# Designing a nanobody against a bacterial toxin-antitoxin repressor

The target is the cytotoxic translational repressor of a bacterial toxin-antitoxin stability system.

Target sequence: MTWVVYLPKRLVKEISKLPQEIQHHLESLIDDLEVAGPTRGDWPNYSKLSNGHHHCHLSYSHVAVWFVTDKKIKLIEVTYVGSRKDTPY

Starting nanobody, numbered sequentially along the chain: QVQLVESGGGLVQAGGSLRLSCAASGRTFDINAMGWFRQAPGKERESVAAIFLSLPFTHYADSVKGRFTISRDNSKNTVYLQMNSLKPEDTAVYYCAAVTEVVRGLVEFVDYWGQGTQVTVSS

Folding the sequences together gives this model.
């Protein structure tokens, strides 16, 4: 059963301002999340943080963070996409 | 309120092509993605294709990849589904869908549905 990835509207606006390369890397990450789930050790600098959020690099300068919102329906929410320097995690 | 109006359905021979259109009107500013679902008699409604309006993201069901192309007209809030190499298995009612949150492929997250357009592919 595939996973569902939720990208909040507030993030969509911010992501649209990022370099197109970063947007395409994010699309690839979302595809992988949908197919194979929240553990993405196949992505650069992947780690599961102590607060339950998952993190990886989309590039040298940008990261993505996501969280499993509901295991029963396999729901993942992307909670941050942006500069590595500004990550709240 | 958003209204979605589909057009372009009909009867076509196997191997043929159709182009579906979906025009969104009303309070369309909040729409982040649009797409197409289909439902054959006795089956669950399934995702066919989706396109994001603010990001360069598209999605296709495996059964239609390489045959169907989703596109949009940025100036009109209109999306299109070009359906080539049609098969009898593609026969269904095709529904336009619009979402305000970006969640791909789930019926429960669709905010607005069109009324549907019948596509019938004869052998």
């Amino acid at each position: 059963m595939t996973w569902v990835v939720y990208l909040p509207k507030r993030l969509v606006k911010e992501i649209s301002k990022l370099p197109q390369e970063i947007q395409h890397h994010l699309e690839s990450l979302i595809d992988d999340l949908e197919v194979a789930g929240p553990t993405r050790g196949d992505w650069p600098n992947y780690s599961k943080l102590s607060n339950g959020h998952h993190h990886c690099h989309l590039s040298y300068s940008h990261v993505a963070v996501w969280f499993v919102t509901d295991k029963k329906i396999k729901l993942i929410e992307v909670t941050y996409v942006g500069s590595r320097k500004d990550t709240p995690y | 309120q958003v209204q979605l109006v589909e057009s372009g359905g009909g009867l076509v021979q196997a191997g043929g092509s159709l182009r579906l259109s979906c025009a969104a009107s009303g309070r369309t500013f909040d729409i982040n993605a649009m797409g197409w679902f289909r439902q054959a008699p006795g089956k669950e409604r399934e995702s066919v294709a989706a396109i994001f309006l603010s990001l360069p993201f598209t999605h296709y069901a495996d059964s239609v990849k390489g045959r169907f192309t989703i596109s949009r007209d940025n100036s009109k809030n209109t999306v299109y589904l070009q359906m080539n190499s049609l098969k009898p298995e593609d026969t269904a009612v095709y529904y336009c869908a619009a979402v305000t949150e970006v969640v791909r492929g789930l019926v429960e997250f669709v905010d607005y549905w069109g009324q549907g357009t019948q596509v019938t592919v004869s052998s």

Every structure and binding outcome here is a computational prediction rather than a measurement.

## Mutant 1

Does changing the binder's Phe57 to Met and Leu106 to Ile strengthen its hold on the target?

Prediction: No, binding gets weaker. In the starting design, Phe57 in CDR2 rests against the target's Gln23, Leu26 and Glu27, while Leu106 in CDR3 meets target Val4. The mutant has no reliable modelled pose. Flexible methionine may be a poor substitute for a flat ring, but either edit could be responsible.

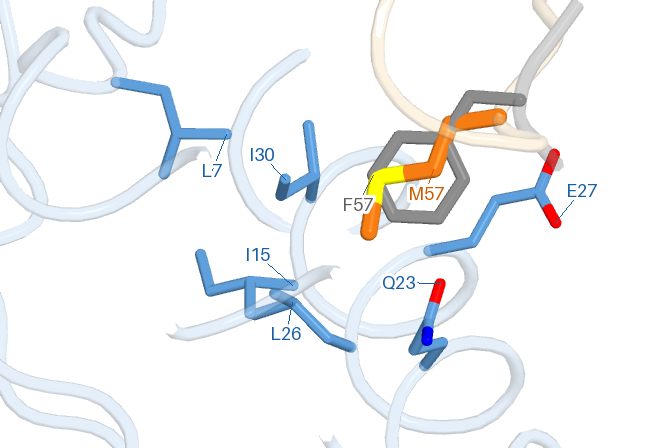
Phe57 to Met near target Gln23, Leu26 and Glu27, with the old side chain gray, the new one orange and target residues blue. In every panel, a dashed line is a polar contact in that particular model; only those that persist from model to model count as bonds in the text.

## Mutant 2

Would Phe57 to Tyr, Val102 to Leu, Val103 to Tyr and Arg104 to Asn make the binder worse or better?

Prediction: Worse. Originally, Val102 pairs its backbone with target Leu7, Val103 touches target Val4 and Tyr6, and Arg104 forms salt bridges with target Asp31 and Glu34. The mutant's placement is uncertain. Bulkier side chains and the lost charge are both plausible causes.

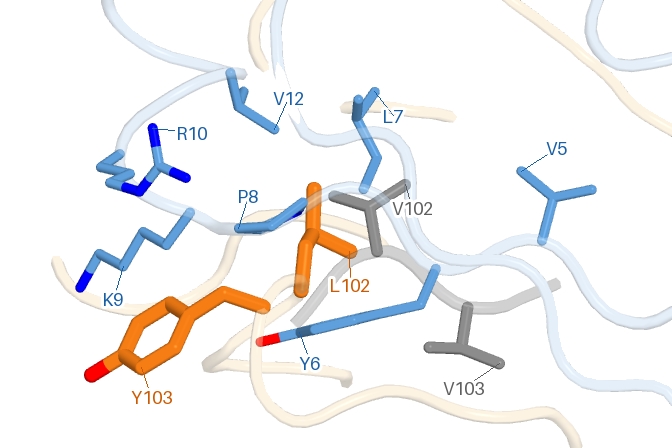
Val103 to Tyr and Val102 to Leu, overlaid on the earlier pose beside target Tyr6 and Leu7.

## Mutant 3

Do Pro56 to Asp, Phe57 to Leu, Thr100 to Asn and Leu106 to Ser make this a weaker binder?

Prediction: Yes, weaker. Pro56 originally lies against target Gln23 and His24, and Thr100 only grazes target Lys9. No dependable pose emerges. Giving up proline's rigidity and the nonpolar surface at binder positions 57 and 106 could all contribute.

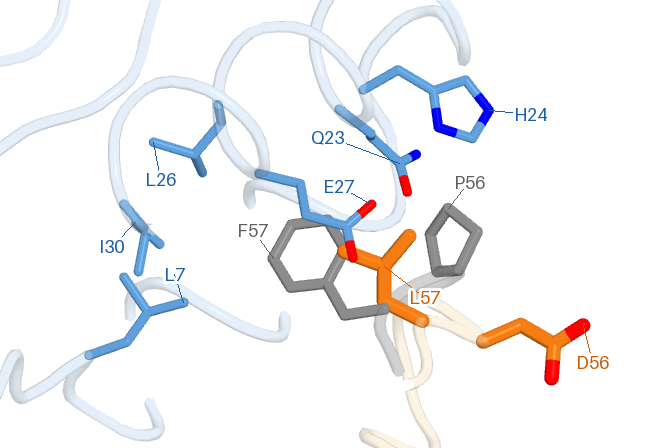
Phe57 to Leu and Pro56 to Asp, overlaid on the earlier pose near target Gln23, His24 and Glu27.

## Mutant 4

Is pairing Leu55 to His with Val102 to Gly deleterious to binding?

Prediction: Yes, deleterious. The binder's Leu55 normally nestles against Val12, Ile15 and Ser16 on a target helix. Histidine brings polarity to that largely greasy patch, and glycine removes the side chain that meets target Leu7. Either might explain why the mutant cannot be placed with confidence.

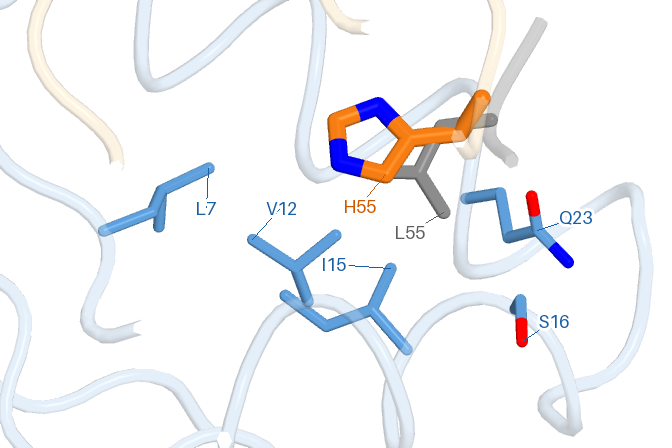
Leu55 to His beside target Val12, Ile15 and Ser16.

## Mutant 5

Does Phe57 to Leu alone strengthen the binder's grip?

Prediction: No, binding gets weaker. This edit is enough to leave the pose uncertain. Leucine is still hydrophobic, so the surface formed by target Gln23, Leu26 and Glu27 probably needs the ring's size or shape as well. The starting design remains the current lead.

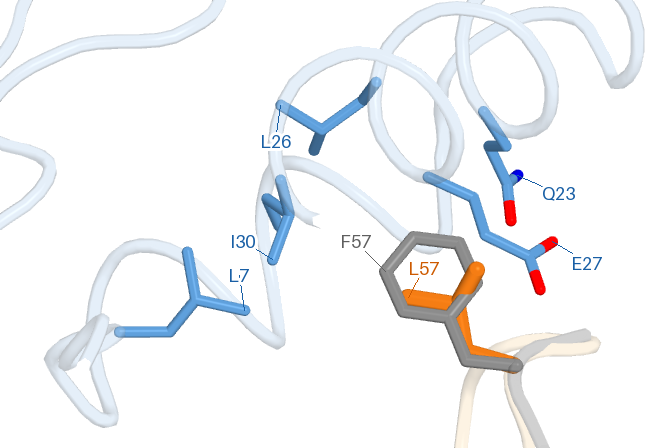
Phe57 to Leu near target Gln23, Leu26 and Glu27.

## Mutant 6

Would Asn32 to Glu, Phe52 to Leu, Val99 to Arg and Gly105 to Arg make the binder worse or better?

Prediction: Better. Gly105 had no lasting contact, whereas Arg105 reaches target Thr2 and forms a salt bridge with target Glu34. Glu32 in CDR1 stays against target Lys9, now with a complementary charge. Leu52 newly brushes target Leu7, and position 99 still makes no steady contact.

Elsewhere, binder Phe57 gains target Ile30 and Arg104 pairs with target Glu27, while Asp30 loses target Lys9 and Glu101 loses target Tyr6. Better charge matching may help, though no edit can be credited alone. All four carry forward into the current lead.

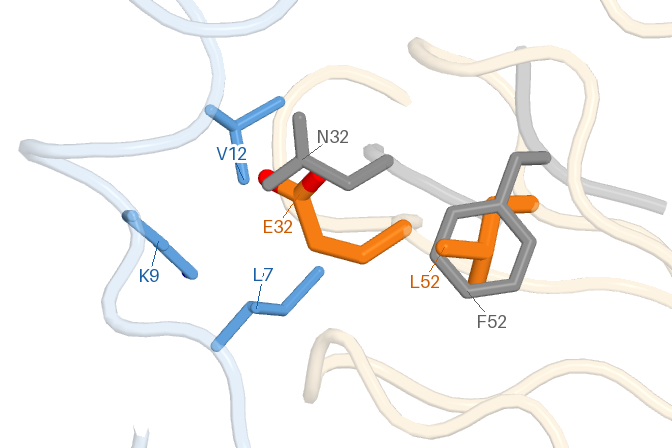
Asn32 to Glu and Phe52 to Leu, with target Leu7, Lys9 and Val12.

## Mutant 7

Do Leu55 to Met and Thr58 to Met make this a weaker binder?

Prediction: Yes, much weaker. In the current lead, Thr58 makes a backbone hydrogen bond to target Glu27, and Leu55 covers the patch around target Val12. The mutant finds no convincing pose. Methionine could keep a backbone bond, so poor side-chain fit or an altered CDR2 shape seems likelier.

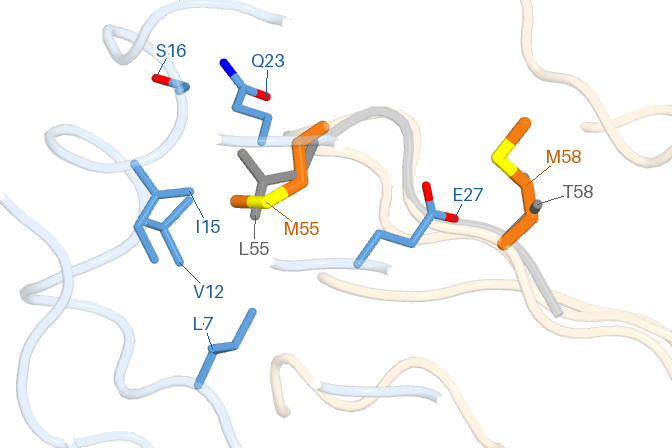
Leu55 to Met and Thr58 to Met near target Val12, Ile15 and Glu27.

## Mutant 8

Is Ala33 to Thr deleterious to binding?

Prediction: No, it is advantageous. Neither residue at this CDR1 position touches the target steadily. However, binder Thr100 gains a backbone hydrogen bond to target Lys9, Glu101 returns to target Tyr6, and Arg104 settles against target Asp31. Threonine may therefore act indirectly, by supporting CDR3. It joins the current lead.

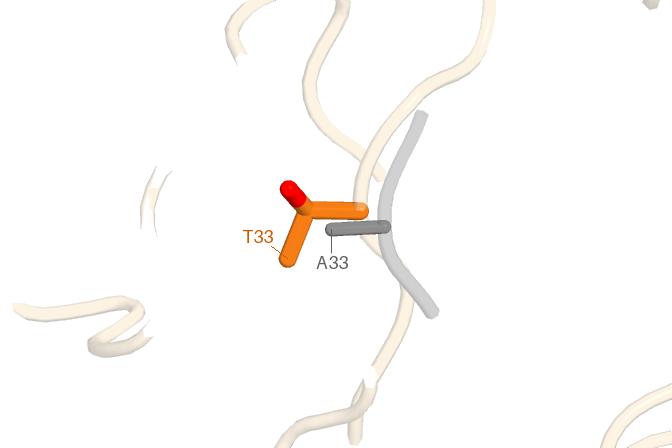
Ala33 to Thr, with no target residue near enough to draw.

## Mutant 9

Do Leu55 to Val and Phe57 to Ile strengthen the binder's hold?

Prediction: No, binding gets far weaker. In the current lead, these residues together span target helix positions from Val12 to Ile30, and Phe57 also meets target Leu7. The mutant has no trustworthy pose. Both replacements are smaller and branch close to the backbone, so they probably fail to fill the same space.

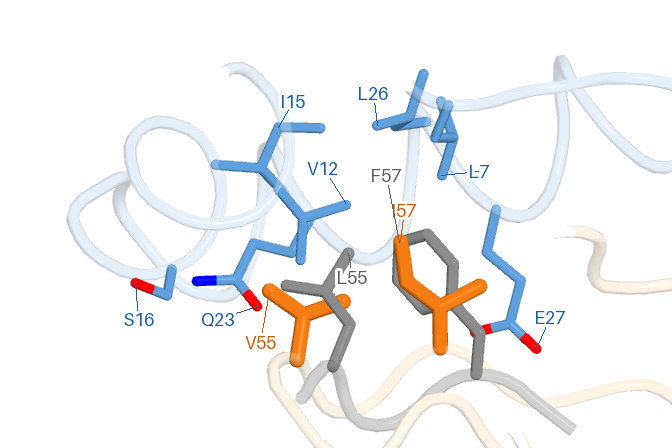
Leu55 to Val and Phe57 to Ile facing target Val12, Ile15, Gln23 and Leu26.

## Mutant 10

Would Ser54 to Lys and Phe109 to Asp make the binder worse or better?

Prediction: Better. Ser54 in CDR2 only skims target Val12 and Ser16, whereas Lys54 lies against Val12, presumably using its hydrocarbon stem. Position 109 in CDR3 makes no steady contact before or after, so contacts cannot explain any share it has. Both edits enter the current lead.

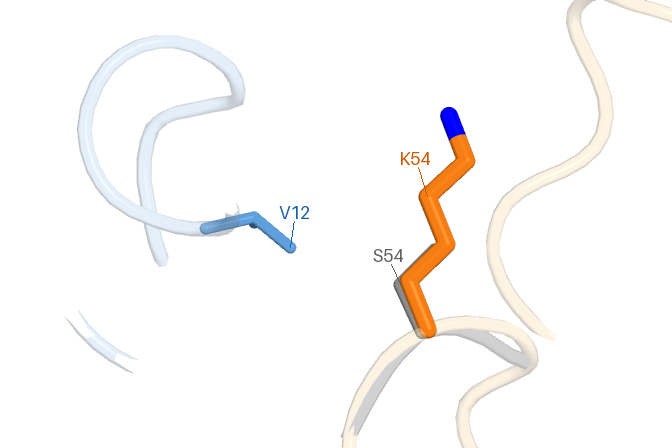
Ser54 to Lys beside target Val12.

## Mutant 11

Do Glu32 to Leu, Lys54 to Ile, Thr100 to Lys and Val103 to Ala make this a weaker binder?

Prediction: Yes, much weaker. Leu32 and Ile54 still touch target Lys9 and Val12, respectively. But Lys100 loses the backbone hydrogen bond to Lys9, and Ala103 gives up target Tyr6, merely grazing target Val4 and Val5. Removing a negative charge and adding a positive one near Lys9 may compound those losses.

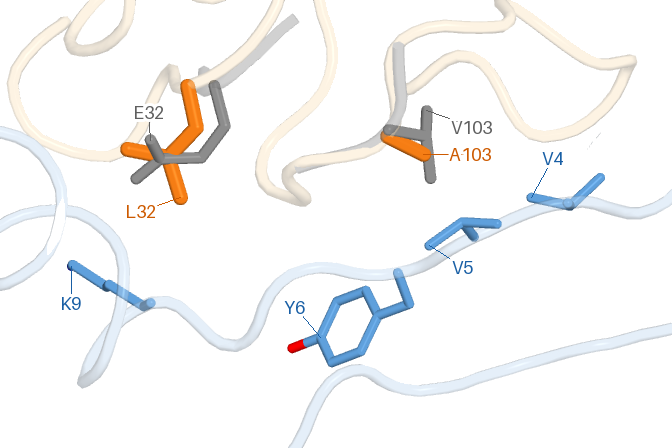
Val103 to Ala and Glu32 to Leu, with target Val4, Tyr6 and Lys9.

## Mutant 12

Is combining Phe57 to Leu with Val103 to Met deleterious to binding?

Prediction: Yes, strongly deleterious. Leu57 keeps target Glu27 but loses Gln23, Leu26 and Ile30. Met103 retains target Tyr6 and adds Val4. Given mutant 5, the missing ring is the likelier cause.

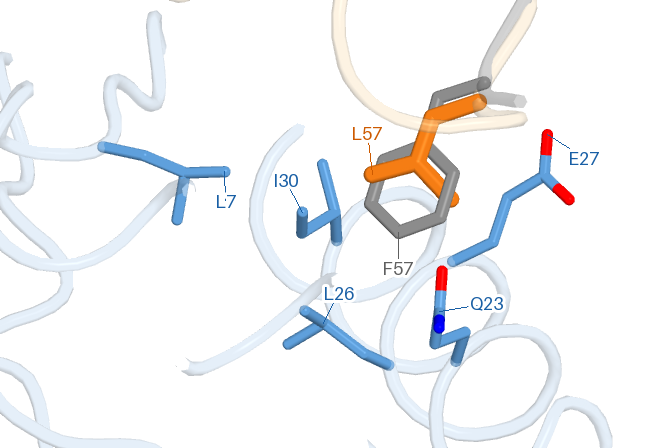
Phe57 to Leu near target Gln23, Leu26, Glu27 and Ile30.

## Mutant 13

Do Glu32 to Asn, Arg99 to Val, Val102 to Ile and Arg105 to Gly strengthen the binder's hold?

Prediction: No, binding gets far weaker. Three of these edits restore starting residues. They remove the charge beside target Lys9, the hydrogen bond Arg99 now makes to target Tyr6, and Arg105's salt bridge to target Glu34. Ile102 also adds bulk against target Leu7 and Val12. With the pose uncertain, these effects cannot be separated.

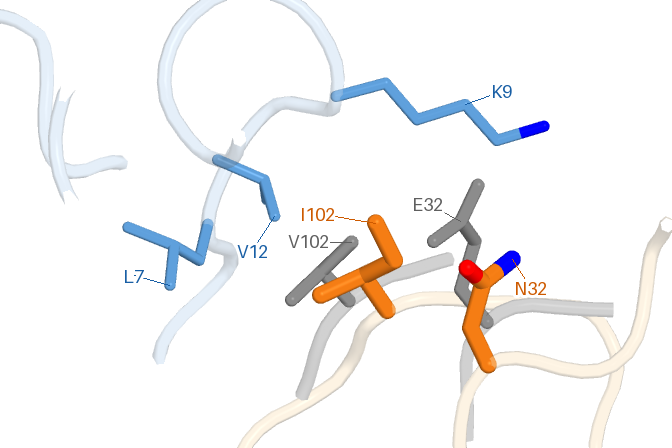
Val102 to Ile and Glu32 to Asn near target Leu7, Lys9 and Val12.

## Mutant 14

Would Arg105 to Leu make the binder worse or better?

Prediction: Neither, it is about the same. Leu105 still leans on target Glu34 but loses the salt bridge and the contact with target Thr2. Binder Arg104 picks up a salt bridge to target Glu27, which may compensate. The charge at 105 appears dispensable, though the current lead keeps it.

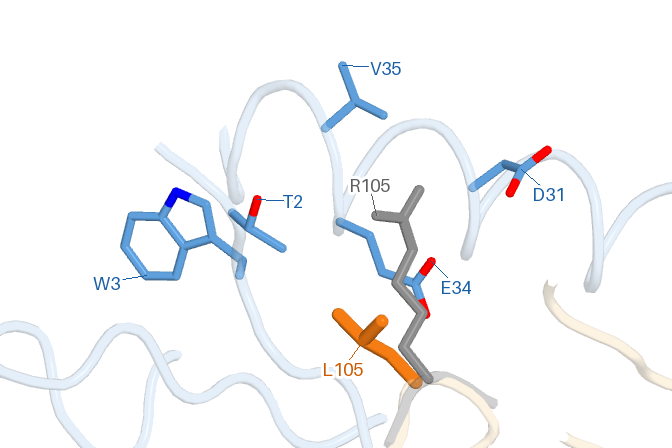
Arg105 to Leu near target Thr2 and Glu34.

## Mutant 15

Does Arg104 to Ala make this a weaker binder?

Prediction: Yes, weaker. Arg104 lies along target Ile30 and Asp31 and forms salt bridges with Asp31 and Glu34. Ala104 instead pairs its backbone with target Val5, and Arg105 adds a backbone hydrogen bond to Glu34. These apparently cannot replace a long, positive side chain on this acidic helix.

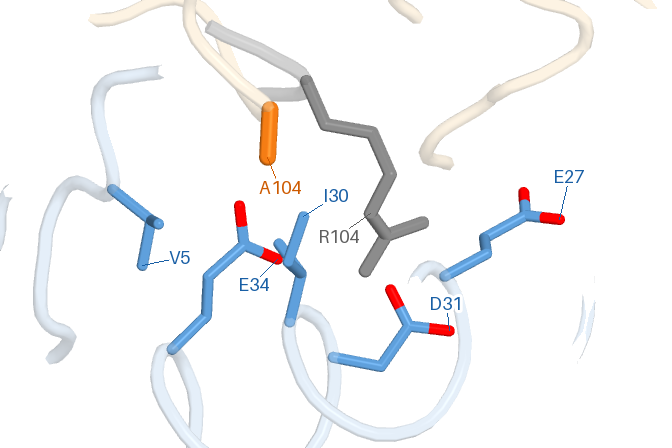
Arg104 to Ala with target Val5, Ile30, Asp31 and Glu34.

## Mutant 16

Is Val107 to Lys deleterious to binding?

Prediction: No, it is roughly neutral. Lys107 in CDR3 preserves valine's contact with target Val4 and adds a hydrogen bond to target Thr2, while binder Arg105 loses its contact with Thr2. The exchange seems to cancel out, and the current lead retains valine.

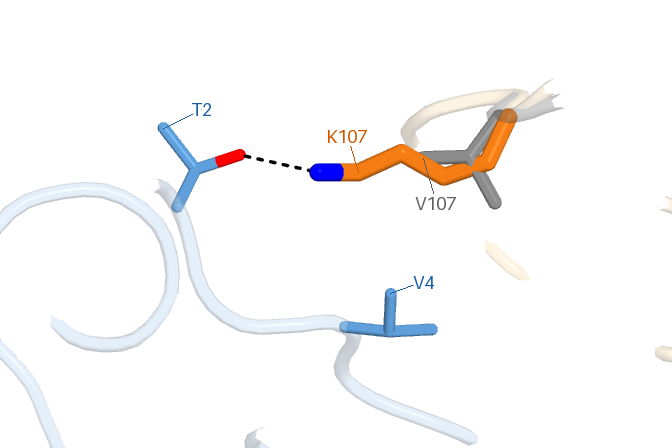
Val107 to Lys beside target Thr2 and Val4.

## Mutant 17

Do Phe57 to Tyr, Thr58 to Arg, Arg104 to His and Val107 to Asn strengthen the binder's hold?

Prediction: No, binding gets weaker. Tyr57 hydrogen-bonds to the backbone of target Gln23 but loses target Leu26 and Ile30. His104 replaces the salt bridges with hydrogen bonds to target Glu27 and Glu34. Arg58 keeps the backbone bond to Glu27, and Asn107 still meets target Val4. The new polar bonds probably do not repay the lost packing and charge.

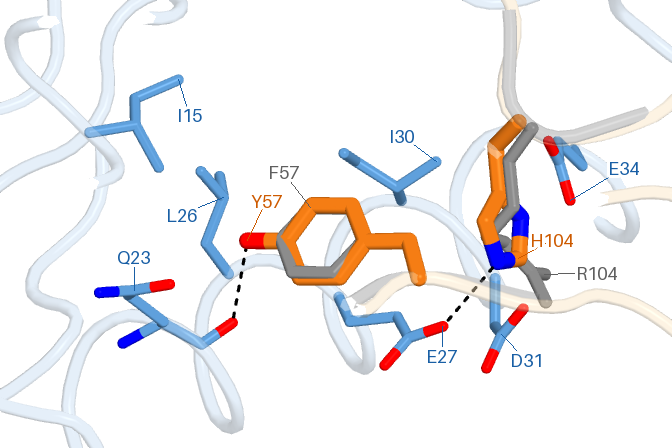
Arg104 to His and Phe57 to Tyr with target Gln23, Glu27, Ile30 and Glu34.

## Mutant 18

Would Leu55 to Thr make the binder worse or better?

Prediction: Far worse. Leucine sits snugly on target Val12, Ile15 and Ser16, whereas threonine only brushes Val12, Ile15 and Gln23. Binder Phe57 gains target Leu7 and Arg104 gains target Glu27, without rescuing the mutant. Threonine is probably too short and polar for this patch.

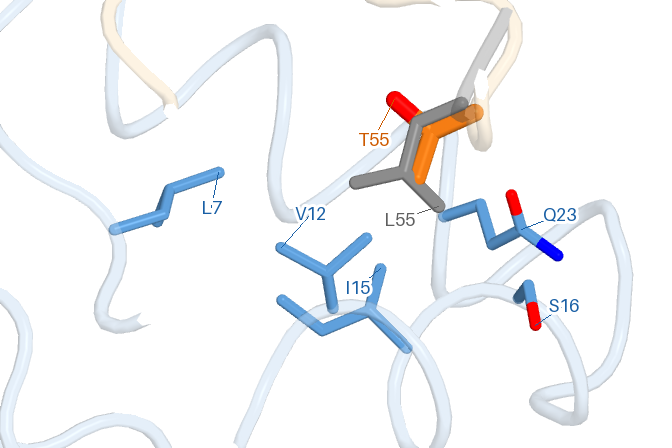
Leu55 to Thr near target Val12, Ile15, Ser16 and Gln23.

## What this target wants

The best design is mutant 10, which includes the edits from mutants 6 and 8. It is predicted to bind far better than the starting nanobody, with a confidently modelled interface.

Final sequence: QVQLVESGGGLVQAGGSLRLSCAASGRTFDIETMGWFRQAPGKERESVAAILLKLPFTHYADSVKGRFTISRDNSKNTVYLQMNSLKPEDTAVYYCAARTEVVRRLVEDVDYWGQGTQVTVSS

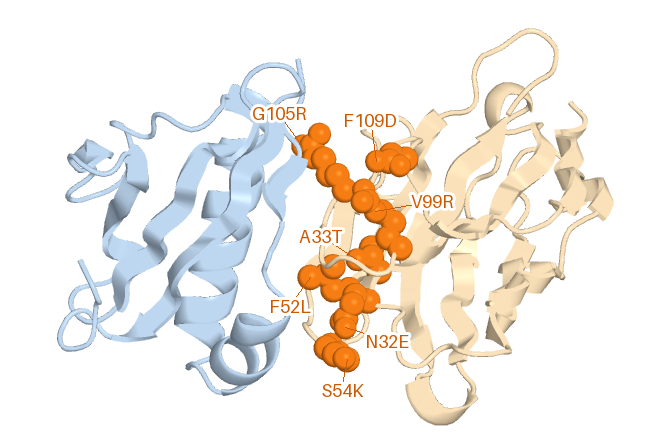
The final complex, with the target pale blue, the binder pale orange and side chains that differ from the start as orange spheres.

In CDR2, the predictions favor Leu55 against target Val12 and Ile15, and Phe57 against target Gln23, Leu26, Glu27 and Ile30. Every mutant altering either is predicted to bind worse, although only Thr55 and Leu57 are tested alone.

In CDR3, they favor a long, positive side chain at 104 facing target Asp31 and Glu34. They also support keeping Thr100, Val102 and Val103 along the target's Tyr6 to Lys9 stretch, though that evidence comes from combined edits. Positions 105 and 107 are more forgiving, accepting leucine and lysine, respectively.

Around this core, the predictions favor Thr33 as apparent loop support. Glu32 beside target Lys9, Lys54 on target Val12 and Arg99 at target Tyr6 belong to favorable combinations, with their individual worth unresolved. Avoid shrinking the CDR2 anchors, removing Arg104's charge, or giving up close nonpolar packing for extra hydrogen bonds.